Side-chain replacements in a minibinder against a DUF4325 domain-containing protein

The starting design was an 88-residue minibinder modelled against a DUF4325 domain-containing protein from Pseudomonadota. Its strands lay across the target's helices, and one loop ran alongside a target strand. All structures and effects described here were computed from models of the interface, and none was measured.

Target sequence: MKTKVFSPEGTDLASRRTAAQLRNQVTTVLQSGEKVAFDLSNVVSISESYADELFGVLALEHGITEFVESISIRSASPVVLRRIAESIKERLDHEKLQETIQTLVTAKHVQQSQALRNALK

Starting design: NEEEEEEEEKGELTPYLAEEKKGDKIDKIFIMAFKENGKDVYWVRTEELGDFLEGAKVEFHEDDKITITLPSGKTIDATIKLRNAELQ

Binder K10, G11 and L13 hydrogen-bonded to the target backbone, while F30, M32, F34 and W43 covered the helical surface. Binder E36 and E54 formed salt bridges with target R82. Each new design was compared with the parent sequence, meaning the best design up to that point.

The first design combined F34→N/F52→K. Binder F34 had rested on target L81 and R82, and F52 on target K89 and L92. Predicted binding was far weaker, and no reliable bound arrangement emerged. Both replacements removed nonpolar surface, and the lysine may have been repelled by target K89, but their effects could not be separated.

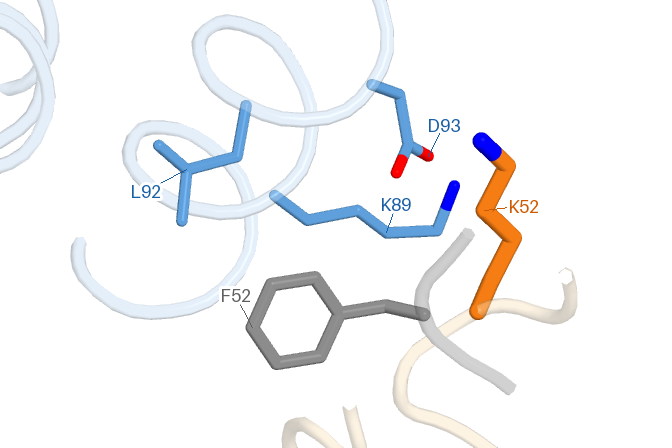
F52→K overlaid on the parent pose near target K89, L92 and D93, with the old side chain gray, the new one orange and target residues blue. Each close-up shows one of several predicted models, with close polar atoms joined by dashes; a bond that most other predictions lack is treated as absent in the text.

E9→L/F34→M altered a binder glutamate that grazed target A76, S77 and P78, along with the ring on target L81 and R82. The calculation disfavored the pair. L9 remained peripheral, while M34 kept target L81 and exchanged R82 for A85. A flexible methionine may cover this patch less well than a flat ring, although position 9 could also have contributed.

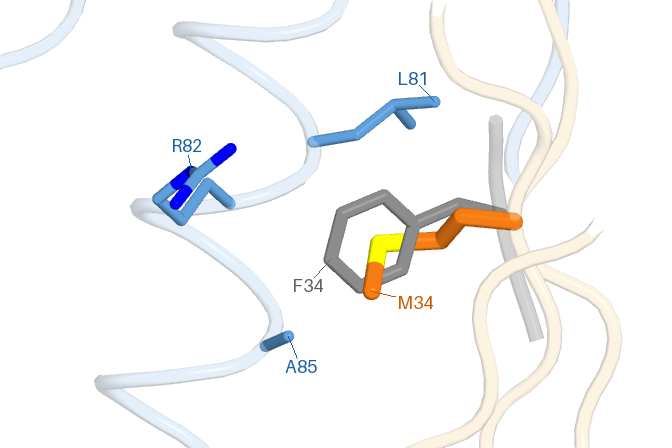
F34→M beside target L81, R82 and A85.

L13→V shortened a binder residue that met target I73 through both backbone hydrogen bonding and side-chain contact. This design was strongly disfavored and could not be placed on the target with confidence. Valine branches closer to the backbone, so it may have lacked the reach or shape that this position required.

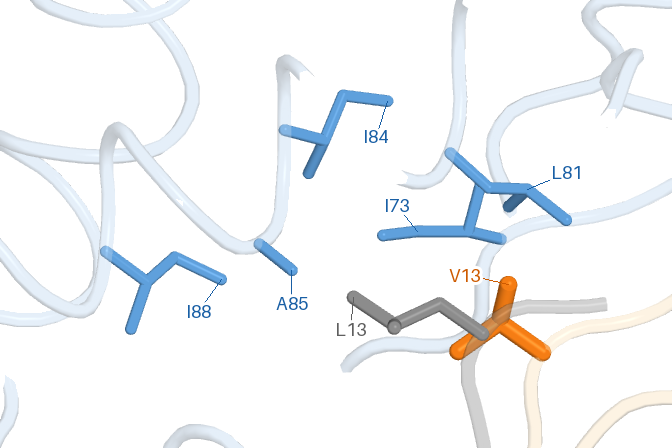
L13→V among target I73, L81, I84, A85 and I88.

In E36→Y/W43→D, the binder glutamate had touched target P78 and paired with R82, and the tryptophan had spanned target R82, A85, E86 and K89. Predicted binding fell sharply. Y36 lay against target P78 and L81, D43 formed salt bridges with target R82 and K89, and binder K10 lost its hydrogen bond to target S41. The new charge pairs apparently could not make up for what had been removed.

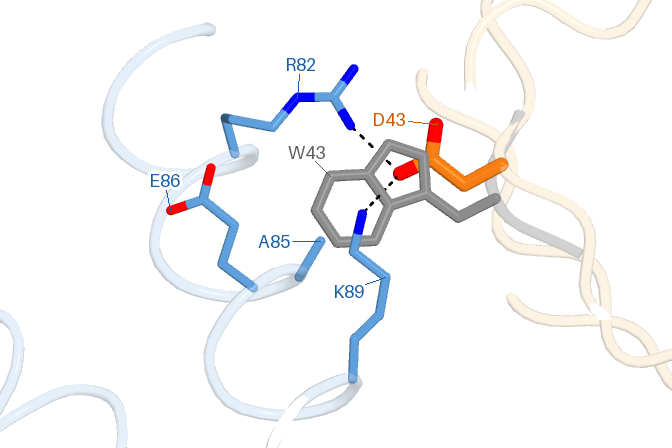
W43→D facing target R82, A85, E86 and K89.

L87→Q changed a binder loop residue with no persistent hold on the target. The calculation was essentially indifferent, and the parent sequence was kept. Glutamine found no lasting partner either, consistent with a position at the margin of the interface.

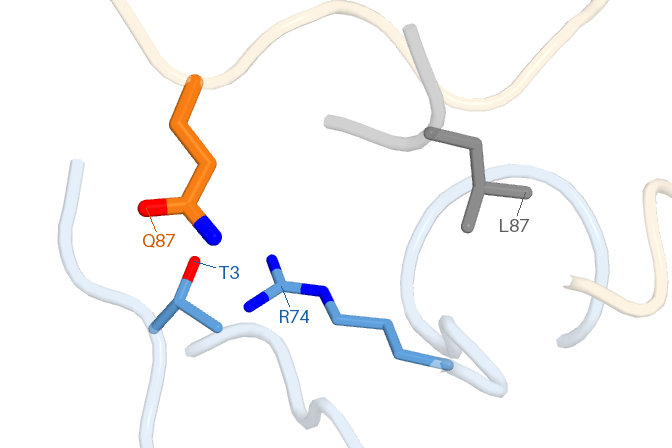
L87→Q near target T3 and R74, with the old binder overlaid on the new pose.

G50→L/E86→D involved two binder loops. G50 had only brushed target D93 and K96, whereas binder E86 touched target T3 and formed a salt bridge with R74. Predicted binding was stronger, and this design became the parent sequence. L50 settled against target K96, and D86 hydrogen-bonded to target T3 without keeping the salt bridge. Binder R45 gained contact with target L92, while W43 lost target A85. Added nonpolar surface at position 50 was a plausible benefit, though neither replacement was tested alone.

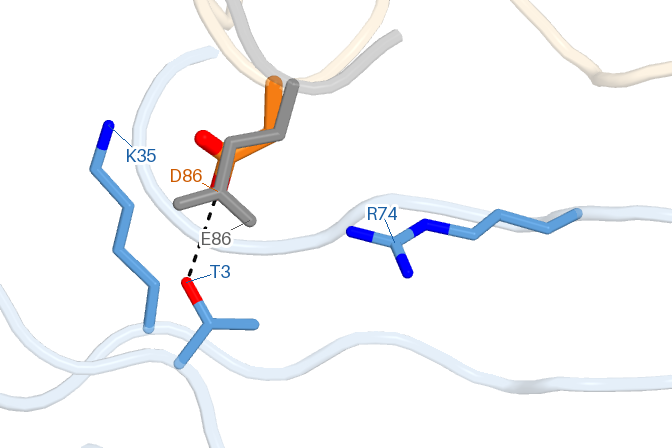
E86→D beside target T3, K35 and R74.

Y16→F removed the hydroxyl from a binder ring that lay just within reach of target V68. Predicted binding hardly moved, and the replacement was not retained. F16 made the same marginal contact and binder W43 regained target A85. The hydroxyl appeared to contribute little.

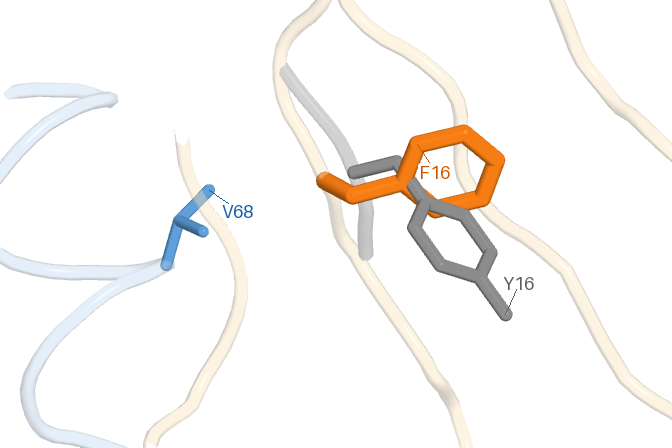
Y16→F near target V68.

F52→M replaced the binder ring lying on target K89 and L92. The calculation favored this design, which became the parent sequence. M52 kept contact with target K89, and its backbone hydrogen-bonded to target K89 and D93. The backbones of binder T46 and E47 also bonded to target K96, and W43 touched target A85, although binder R45 lost a salt bridge with target D93. A slimmer, uncharged side chain may have let the loop settle closer to the helix.

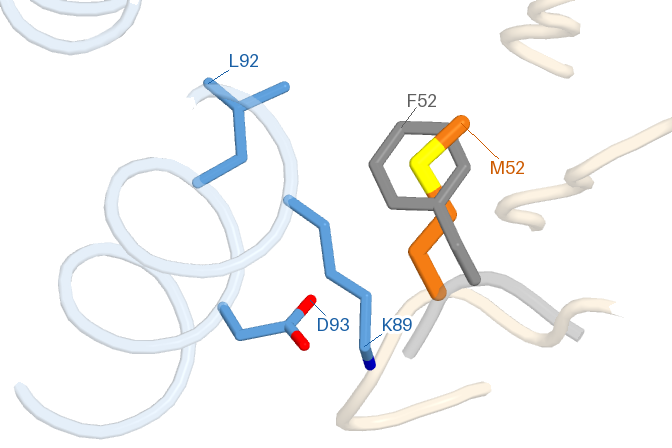
F52→M against target K89, L92 and D93.

E12→D shortened a binder side chain that skimmed target I73 and L81. No real change in predicted binding followed, and the parent sequence stood. D12 touched target R74 and hydrogen-bonded to the backbone of target S75, but these additions brought no evident advantage.

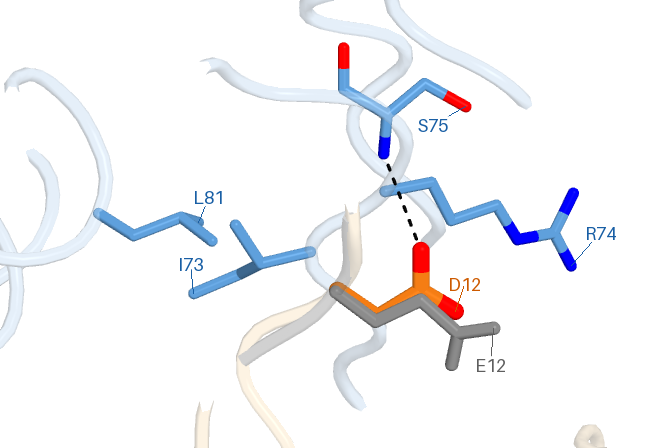
E12→D near target I73, R74, S75 and L81.

W43→D was next made alone, where the binder tryptophan covered target A85, E86 and K89. Predicted binding was much weaker, with no dependable model of the complex. This replacement was therefore sufficient for a large loss. The broad indole ring probably shielded the helix in a way that a small carboxylate, placed near target E86, could not.

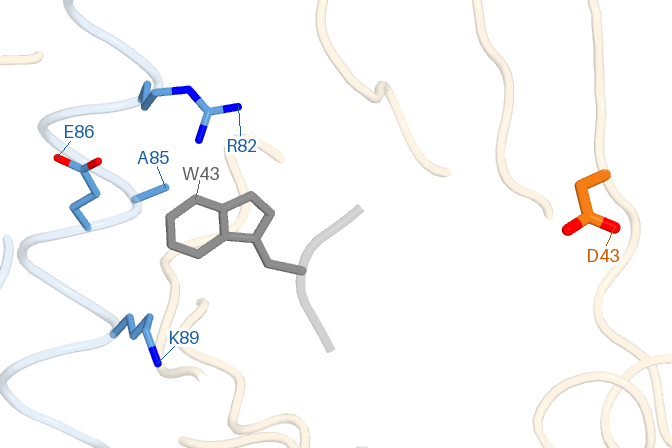
W43→D overlaid on the parent pose by target R82, A85, E86 and K89.

E3→V/R45→Y paired a binder helix position away from the interface with an arginine that touched target L92, hydrogen-bonded to its backbone and sat near the like charge of target K96. The combination was disfavored by the calculation. V3 remained out of contact. Y45 lay on target L92 and K96 without the hydrogen bond, and binder M52 lost its bond to target K89. Arginine's polar reach may have outweighed its repulsion, though an effect of V3 on the binder's fold could not be excluded.

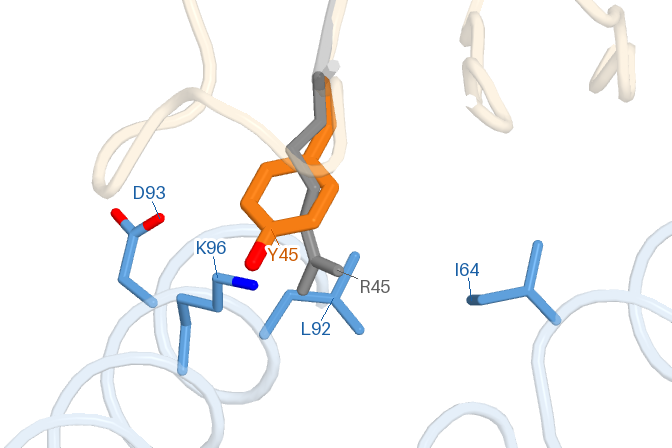
R45→Y among target I64, L92, D93 and K96.

E54→W exchanged a binder glutamate that formed a salt bridge with target R82. Predicted binding weakened greatly. The tryptophan still touched target R82 but could not pair with its charge, and the backbone bonds from binder L49 to target K96 and from M52 to target K89 disappeared. The position appeared to need a negative charge, less bulk, or both.

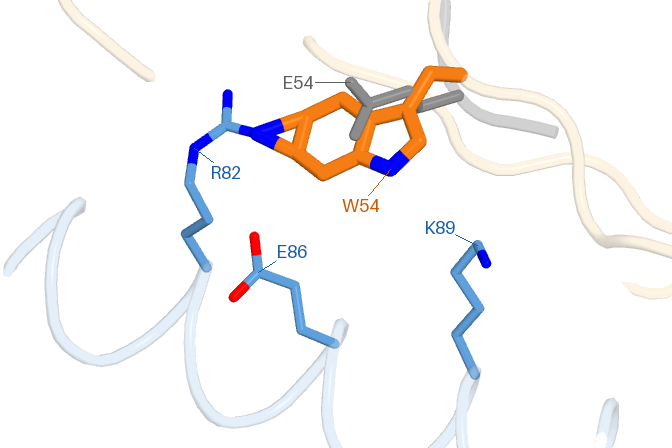
E54→W beside target R82, E86 and K89.

L17→N altered a binder strand residue in contact with target I64. The calculation heavily disfavored it and yielded no trustworthy docking. Asparagine is close to leucine in size, but its polar amide suits a hydrophobic neighbor poorly, and it may also have destabilized the strand.

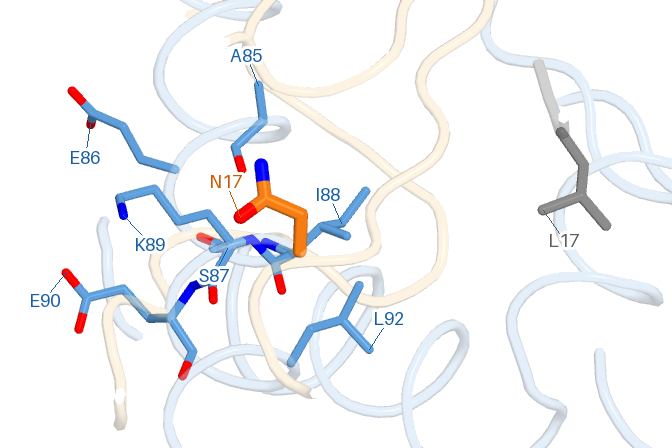
L17→N overlaid on the parent pose, with target A85, I88, K89 and L92 among the residues drawn.

In E47→D/A85→I, binder E47 had bonded through its backbone to target K96, and binder A85 had lightly touched target K35. Predicted binding stayed about level, so neither replacement was carried forward. D47 preserved the bond, as might be expected of a main-chain interaction, and I85 made no sustained contact.

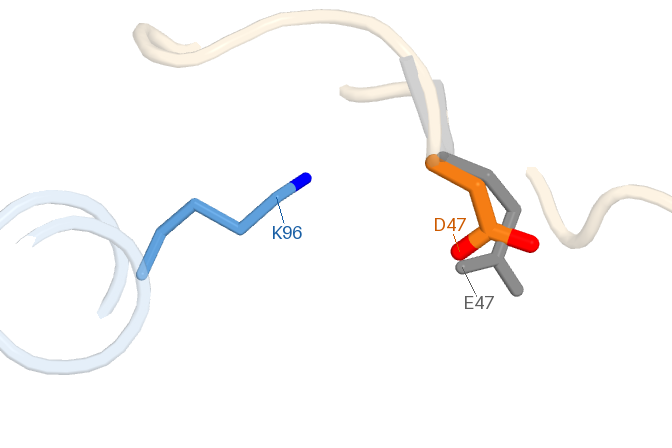
E47→D next to target K96.

E9→K/D51→A reversed the binder charge at the fringe of target A76, S77 and P78, and removed an aspartate close to the like-charged target D93. The calculation showed no clear preference, leaving the parent sequence in place. Both new residues made only faint contacts, and binder T46 and L49 lost backbone bonds to target K96. Any relief of repulsion may have been small or offset by those losses.

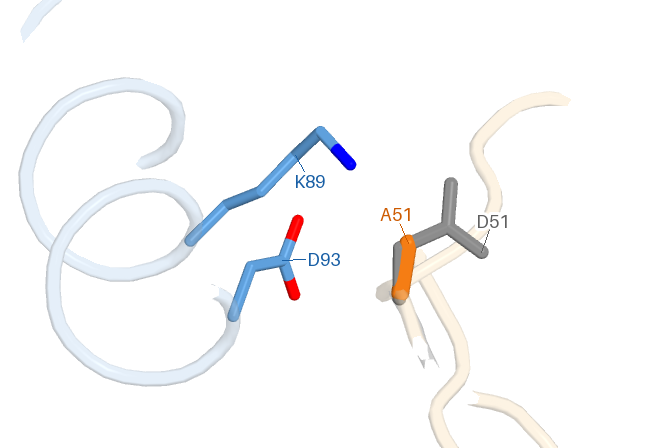
D51→A near target K89 and D93.

D86→E/L87→N restored the original binder glutamate where D86 hydrogen-bonded to target T3, and replaced a leucine that now touched target S72. Predicted binding was comparable, and the parent sequence was retained. Binder E86 also bonded to target T3, while N87 added a hydrogen bond to target S72. Either acid seemed acceptable, which hinted that L50 had supplied the earlier gain without proving it.

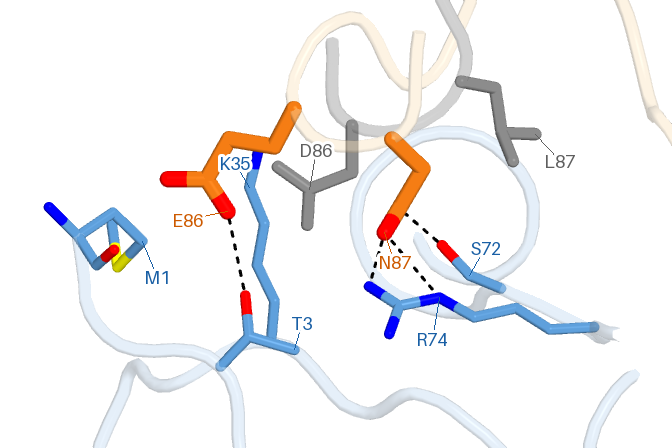
D86→E/L87→N near target M1, T3, K35, S72 and R74.

F34→D/L87→G removed the binder ring on target L81 and R82 and the leucine on target S72. The design was strongly disfavored, and its position on the target was left uncertain. Position 87 had tolerated polar residues, and every design lacking F34 had fared worse, so the ring was the likelier cause. Glycine could nevertheless have loosened the loop.

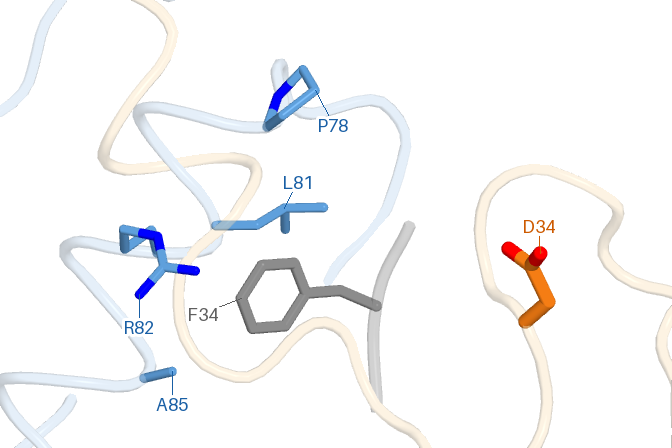
F34→D overlaid on the parent pose by target P78, L81, R82 and A85.

L49→E/L82→K introduced two charges. Binder L49 had bonded through its backbone to target K96, and L82 had rested on target T65, V68 and E69. Predicted binding strengthened, making this design the parent sequence. E49 kept the backbone bond, and K82 lay along target E69 and formed a salt bridge with it. Binder R45 gained target I64, while E36 lost target P78. The new salt bridge was a likely benefit, but an acid near target K96 may also have helped.

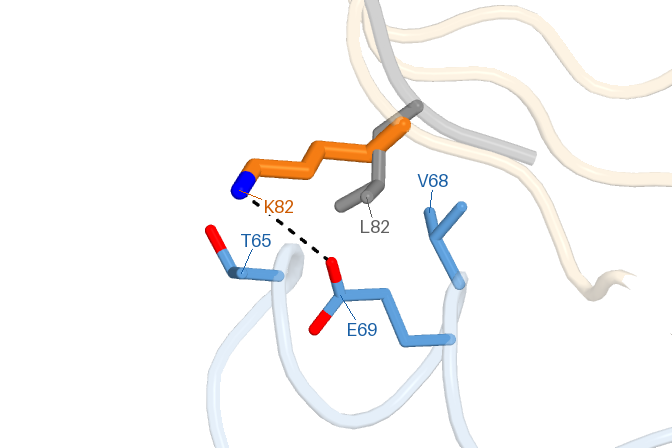
L82→K beside target T65, V68 and E69.

E12→R reversed the charge of a binder residue loosely adjoining target I73, R74 and L81. Predicted binding was essentially unchanged, and the replacement was dropped. R12 approached the like charge of target R74 without evident penalty. Together with the aspartate result, this suggested that the side chain mattered little here.

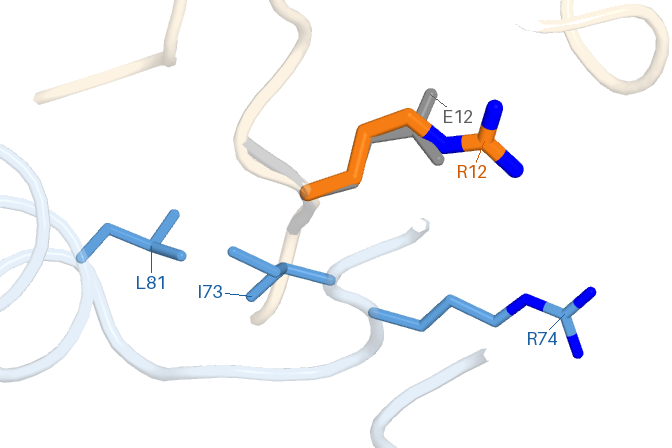
E12→R near target I73, R74 and L81.

The best design overall carried L49→E/G50→L/F52→M/L82→K/E86→D. Its predicted binding was far stronger than that of the starting design, and its interface was modelled with confidence.

Final design: NEEEEEEEEKGELTPYLAEEKKGDKIDKIFIMAFKENGKDVYWVRTEEELDMLEGAKVEFHEDDKITITLPSGKTIDATIKKRNADLQ

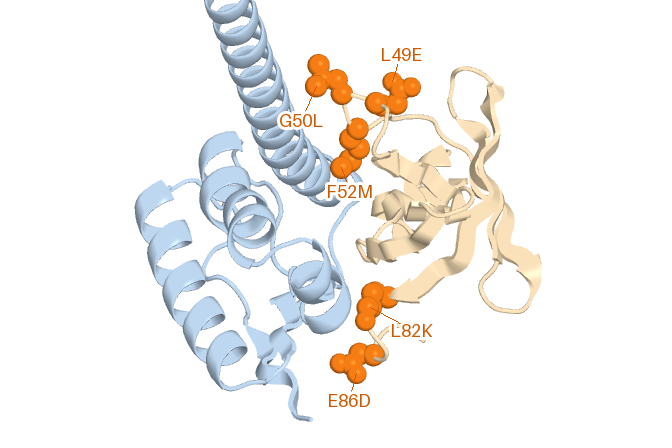
The whole final complex, with the target pale blue, the binder pale orange and side chains that differ from the start as orange spheres.

Taken together, the predictions favored a hydrophobic center: binder L13 at target I73, L17 at target I64, and W43 across target A85, E86 and K89, each sensitive to a single replacement. An aromatic F34 on target L81 and R82 also appeared preferred, although it was changed only in combinations. Binder F30 and M32, and the backbone bonds of K10 and G11, persisted in the final model but were never tested.

Around that center, the calculation favored an acid at binder position 54 facing target R82 and a flexible methionine at 52 beside target K89. With less certainty, it favored arginine at 45, leucine at 50, which finally rested on target T100, and lysine at 82 opposite target E69. Positions 12, 16, 47, 51 and 85 to 87 tolerated modest changes, and extra hydrogen bonds at 12 and 87 brought no clear predicted gain. The changes to avoid, according to the predictions, were shrinking the central side chains, making them polar, and putting a bulky ring in place of the acid at position 54.